# Design review: a nanobody against a Wallemia rhodanese domain-containing protein

The target was a rhodanese domain-containing protein from Wallemia: MNFVQYKDIKPLTEAPTEDKVLIDVREPNEVIQGSIPSSYNLPLSKFEHALDLDDAEFKNLYGFNNPASGNDHKRDSIFFCLSGKRAAIACDLATKRGIKNIHNYQGSYADWLANEQAREQKALD

Starting nanobody, numbered sequentially along the chain: QVQLQESGGGLVQAGESLRLSCAASGGTSSILIMGWFRQAPGKEREFVASIVVPEGSTYAMDFVKGRFTISRDNSKNTLYLQMNSLKPEDTAVYYCAAWLRYRPGGSTEDIDYWGQGTQVTVSS

The predicted pose of the binder on its target:
């Protein structure tokens, strides 16, 4: 499990790539109130069950390829939540499931908002 | 590109019911979550209720729980808000919103698409 920072996330929101998937593990009612651009939602409450789905069903429900798929060993999965706690749990569950290339955006959505707010304030100055 | 059109607002008396509709059109296959927000005069916009489009699970805030029911007709791509036992404090402009599974980066907006809003006025 690797830790990533705002500086690693910001480029993905501006130019998404197929080799990195940004995953919000908050509940859908939190996500619709705001999330990081270019992210997908896989709620922690659904996490273990979702990873056991076949690839077609997973894609249909969540919009991205199942990271537990046997053919997905090169893609980086980047987990975040509000403040990091749920993301750490998701990373642990993914590791136990045998998923590789796991990244934890430890500062999560709270850090994202703080950095975006600071960037926006600097542009006004 | 998703377009959202609300309807069903109006003037009602306290205790009455009203049903809001939100028709979604355009690239709707990417919509993952839909929801209702409201903005009362002089207040910030607040979240009311949401539905997960593929599986249908719902959430409603405690201040409307038991009174408001969110639902969706998948065949018509239409979101509903059934509002029962309306109170004067429910008076607001109600907005439909959609969150897509993938969004272009660089936006400072947290919601991909918004409707224009529909006015609900509850008189005592």
């Amino acid at each position: 499990m690797n830790f990533v920072q705002y500086k690693d996330i910001k480029p993905l929101t501006e130019a998404p790539t197929e080799d990195k998937v940004l995953i919000d593990v908050r509940e859908p009612n939190e996500v619709i109130q705001g999330s990081i651009p270019s992210s997908y939602n896989l709620p922690l409450s659904k996490f273990e069950h979702a990873l056991d789905l076949d690839d077609a069903e997973f894609k249909n429900l969540y919009g991205f390829n199942n990271p537990a798929s046997g053919n997905d060993h090169k893609r980086d999965s980047i987990f975040f939540c509000l403040s990091g706690k749920r993301a750490a749990i998701a990373c642990d569950l993914a590791t136990k499931r045998g998923i590789k290339n796991i990244h934890n955006y430890q500062g999560s959505y709270a850090d994202w908002l703080a950095n975006e707010q600071a960037r926006e304030q600097k542009a006004l100055d | 590109q998703v377009q959202l059109q609300e309807s069903g607002g109006g003037l009602v008396q306290a205790g009455e019911s009203l049903r809001l509709s939100c028709a979604a059109s355009g690239g709707t296959s990417s919509i993952l979550i839909m929801g209702w927000f409201r903005q009362a005069p002089g207040k910030e916009r607040e979240f009311v209720a949401s539905i997960v489009v593929p599986e249908g699970s719902t959430y409603a805030m405690d201040f409307v729980k038991g009174r408001f029911t969110i639902s969706r007709d998948n065949s018509k791509n239409t979101l509903y808000l059934q509002m029962n036992s309306l109170k004067p404090e429910d008076t607001a402009v109600y907005y439909c919103a959609a969150w897509l599974r993938y969004r272009p980066g660089g936006s400072t907006e947290d919601i991909d698409y918004w409707g224009q809003g529909t006015q609900v006025t509850v008189s005592s």

All structures were modelled, and every statement about binding is a prediction drawn from them, not a measurement.

## Step 1: Y102N/D110T

In the nanobody's CDR3, Y102 lay against target Y40, while D110 had no stable partner. Predicted affinity was essentially unchanged, so the starting design remained the template. N102 only grazed target Y40 and G63, T110 reached target G34, and binder P54 left target L61. The gain and losses may have cancelled.

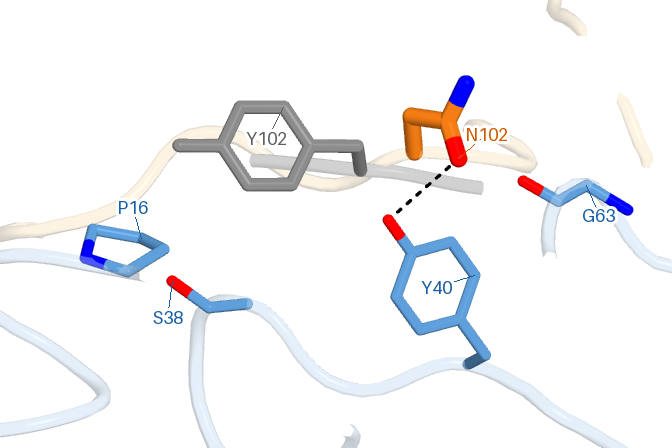
Y102N near target P16, S38, Y40 and G63, with the old side chain gray, the new one orange and target residues blue. The close-ups each come from a single predicted structure, whose polar contacts are dashed; some don't hold up in repeat predictions, and the text doesn't count them.

## Step 2: G35N/Y102M

G35 in CDR1 brushed target I32, and Y102 in CDR3 rested on target Y40. With both mutated, predicted affinity was far lower. No reliable pose emerged, so contacts could not explain the drop, though asparagine may have needed room that the glycine site lacked.

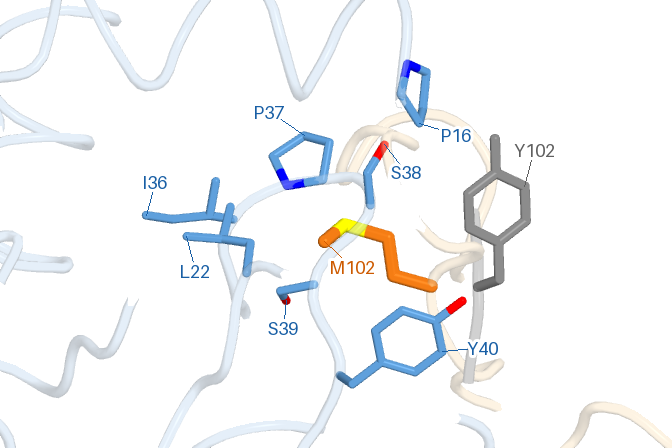
Y102M overlaid on the earlier pose, near target P37, S38, S39 and Y40.

## Step 3: R101L/R103P/G105R

Within CDR3, R101 contacted target Y40 and G63, R103 skimmed target S35 to S39, and G105 grazed target T13 and S38. The variant had much lower predicted affinity and could not be placed reliably. Adding a proline while removing a glycine may have restricted the loop's shape.

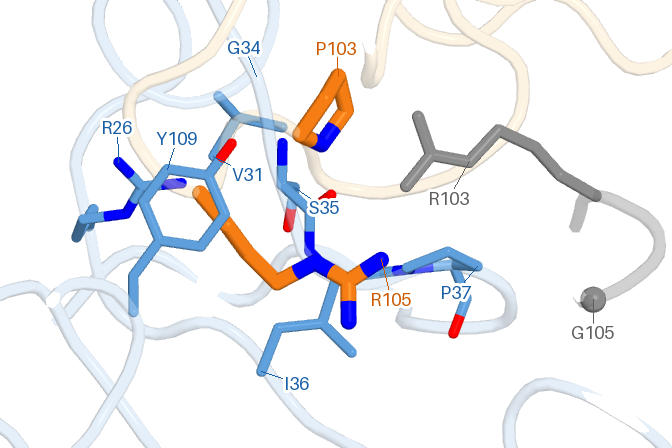
G105R and R103P overlaid on the earlier pose, near target G34, S35, I36 and P37.

## Step 4: M34W/G106S/D110Y

M34 in CDR1 lightly touched target I32. In CDR3, G106 shared a backbone hydrogen bond with target T13, and D110 had no lasting contact. Predicted affinity fell sharply. The pose was uncertain, leaving crowding by the larger side chains as only a guess.

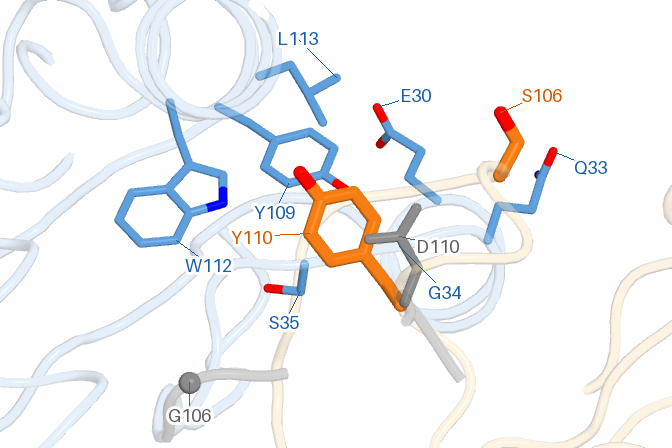
G106S and D110Y overlaid on the earlier pose, near target Q33, G34, Y109 and W112.

## Step 5: E55D/R101Y

E55 in CDR2 formed a salt bridge with target K46, and R101 in CDR3 leaned on target Y40 and G63. Predicted affinity came out lower. Y101 kept both partners, but D55 lost the bridge, and binder W99 traded target I32 for S39. Aspartate's shorter reach may have contributed, although neither mutation was tested alone.

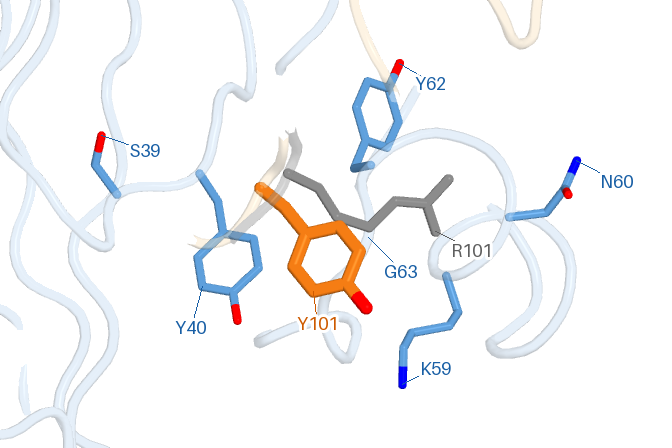
R101Y beside target Y40, N60, Y62 and G63.

## Step 6: L32Y/P104S/D110T

L32 in CDR1 grazed target L61 and Y62. In CDR3, P104 brushed target S38 and D110 lacked a steady partner. Predicted affinity was higher, and this variant became the template. Y32 settled against target N41 and T110 against target G34, while S104 made no stable contact. Tyrosine's longer reach and the uncharged threonine plausibly helped, but their shares could not be separated from that of removing the proline.

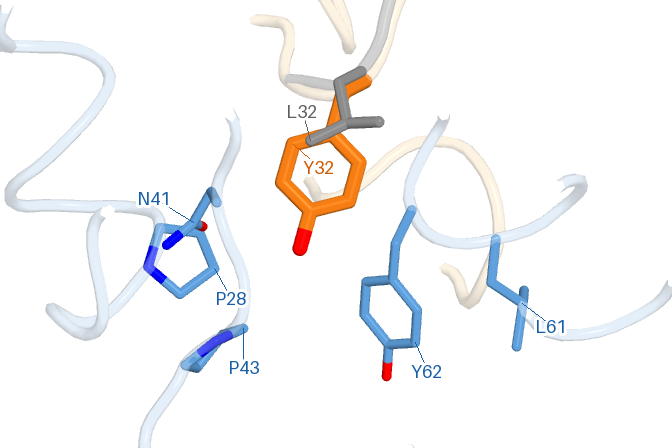
L32Y beside target P28, N41, P43, L61 and Y62.

## Step 7: S29F/V53Q

Neither S29 in CDR1 nor V53 in CDR2 touched the target consistently. Mutating them left predicted affinity far lower, with no dependable pose. Contacts offered no explanation; an effect on loop shape was possible.

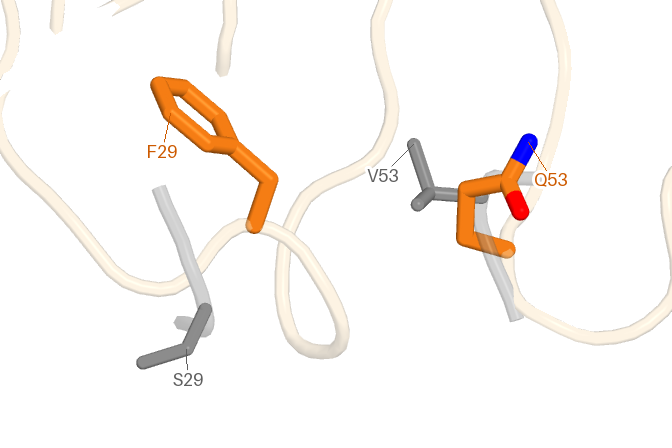
V53Q and S29F overlaid on the earlier pose, with no target residue close enough to draw.

## Step 8: Y32R/V52L/Y102F

Each CDR had one position changed: Y32 contacted target N41, V52 target P28, and Y102 target Y40. The result was a much lower predicted affinity. No trustworthy pose was found, so the added charge, larger aliphatic group and missing hydroxyl all remained possible causes.

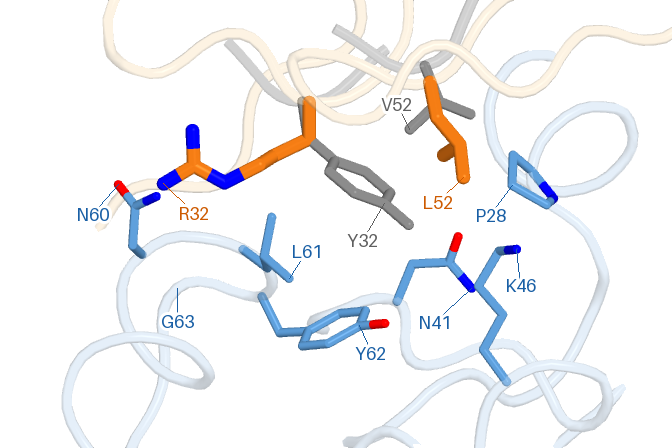
Y32R and V52L near target P28, N41, N60 and L61.

## Step 9: G35F/R101Y/G105D

G35 in CDR1 skimmed target I32. In CDR3, R101 now hydrogen-bonded to the backbone of target N60 and lay against Y62 and G63, while G105 grazed target P16. Predicted affinity dropped far below the template's, and the pose was unresolved. Every variant replacing either glycine fared this way, suggesting a need for space or flexibility, though other mutations always came along.

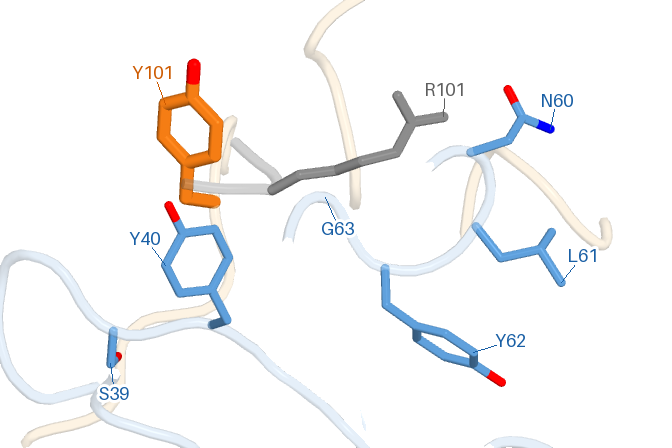
R101Y overlaid on the earlier pose, near target Y40, N60, Y62 and G63.

## Step 10: W99R/Y102N

In CDR3, W99 covered target V31, I32, Y40 and N41, and Y102 also met target Y40. The pair gave higher predicted affinity and was carried forward. R99 touched target V31 and hydrogen-bonded to the S39 backbone, while N102 only brushed target Y40 and G63. Binder S50, R101 and R103 gained contacts with target I32, L61 and S39, respectively. Arginine's long, flexible hydrogen-bond donor may have suited the exposed backbone and let its neighbours settle closer.

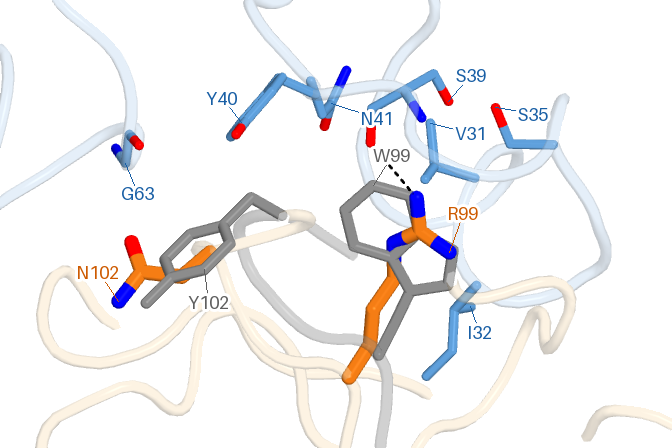
W99R and Y102N among target V31, I32, S39, Y40 and G63.

## Step 11: R101Y/N102Q

In CDR3, R101 bonded to the backbones of target N60 and L61 and rested on L61 and G63; N102 scarcely reached target Y40 and G63. Predicted affinity rose, making this the new template. Y101 kept the bond to target N60 and lay across Y40, L61, Y62 and G63. Q102 hydrogen-bonded to target Y40 and the S38 backbone. Binder R103 gained a bond to the target S35 backbone while giving up some packing.

Glutamine's extra length probably brought its amide within bonding range. R101Y had accompanied losses in steps 5 and 9, so any benefit from it depended on context or had been masked there.

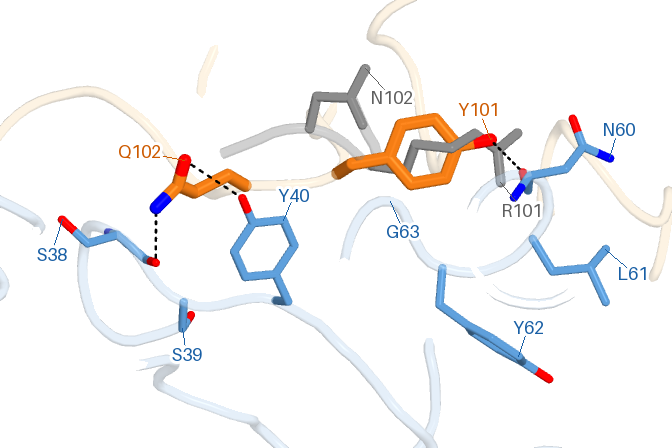
R101Y and N102Q beside target S38, Y40 and N60 to G63.

## Step 12: R99Y/R103F/S107Y

All three CDR3 residues made hydrogen bonds: R99 to the target backbone at S39, R103 to it at S35, S38 and S39, and S107 to target E116, next to its contact with W112. Predicted affinity was far lower. Y99 lay on target V31, I32 and S35, F103 had no steady partner, and Y107 met target P16. Aromatic packing apparently did not make up for the lost polar network.

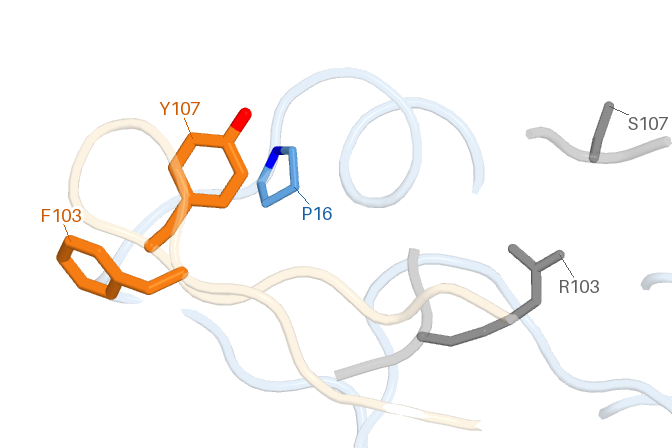
R103F and S107Y near target P16, with the old binder overlaid on the new pose.

## Step 13: Y32R/Y101I

Y32 in CDR1 hydrogen-bonded to target N41, while Y101 in CDR3 spanned target Y40 and N60 to G63. These mutations lowered predicted affinity. R32 bonded to the backbones of target N60 and L61, and I101 retained only target Y62 and G63. The reduced coverage likely mattered, and the return of binder E55's salt bridge to target K46 did not compensate.

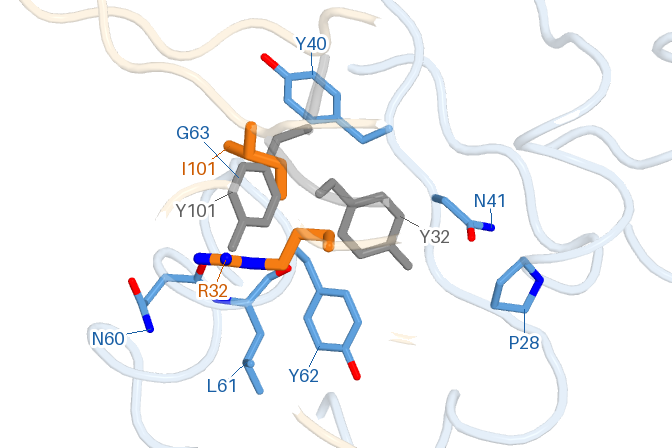
Y101I and Y32R near target Y40, N41 and N60 to G63.

## Step 14: S107T/T110D

In CDR3, S107 sat against target W112 and bonded to E116, while T110 skimmed target I32 to S35. Lower predicted affinity followed. Neither new residue held a stable contact, and binder Y101 and R103 lost packing against target Y40 and S35, respectively. The added methyl group or negative charge may have shifted the loop.

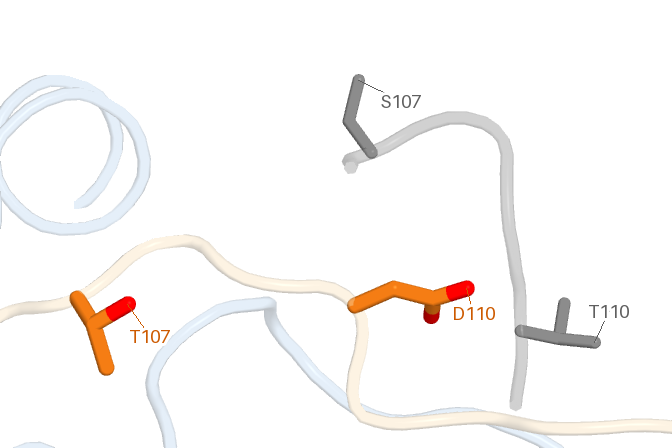
S107T and T110D, with the old binder overlaid on the new pose and no target residue close enough to draw.

## Step 15: R99W/Q102F

In CDR3, R99 bonded to the target S39 backbone, and Q102 to target Y40 and the S38 backbone. Predicted affinity fell steeply. W99 covered target V31, I32, Y40 and N41, and F102 met target P16, S38 and Y40, with a backbone hydrogen bond to the last. Their predecessors' bonds to target S38 and S39 were gone, as was binder R103's to S35, again suggesting that packing was a poor substitute here.

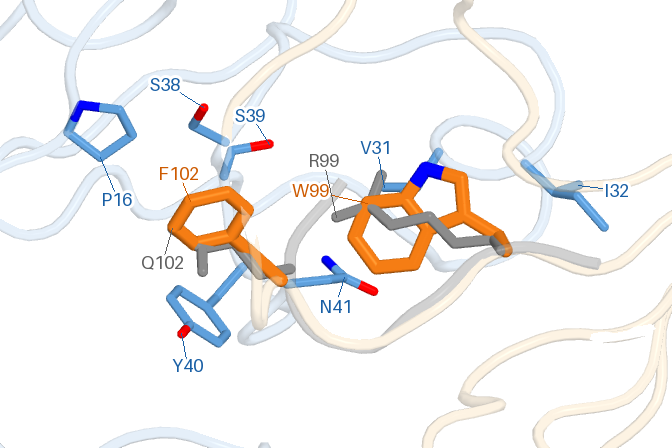
R99W and Q102F among target P16, V31, I32 and S38 to N41.

## The final design

The best design came from step 11 and carried L32Y/W99R/R101Y/Y102Q/P104S/D110T. Its predicted affinity was far higher than the starting nanobody's, and its interface was modelled with confidence.

Final sequence: QVQLQESGGGLVQAGESLRLSCAASGGTSSIYIMGWFRQAPGKEREFVASIVVPEGSTYAMDFVKGRFTISRDNSKNTLYLQMNSLKPEDTAVYYCAARLYQRSGGSTETIDYWGQGTQVTVSS

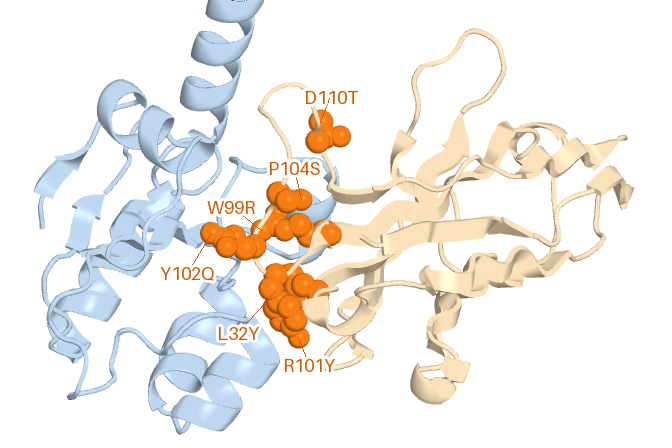
The final complex, with the target pale blue, the binder pale orange and side chains that differ from the start as orange spheres.

## What the predictions favored

The predictions favored a CDR3 that hydrogen-bonded to the target backbone at S35, S38 and S39 through long polar residues: binder R99, Q102 and R103. They also favored tyrosine at binder position 101, spanning target Y40 and N60 to G63, and at 32, meeting target N41. A small serine at 107 suited target W112 and E116, and neutral threonine appeared preferable to aspartate at 110. Binder I33, F37, F47 and I111 formed a hydrophobic cluster around target I32 but were never varied.

Changes to avoid, by these predictions, included aromatics at binder positions 99, 102, 103 and 107, arginine at 32, and replacement of the glycines at 35, 105 and 106. Because mutations always came in groups, each single-position preference remained an inference.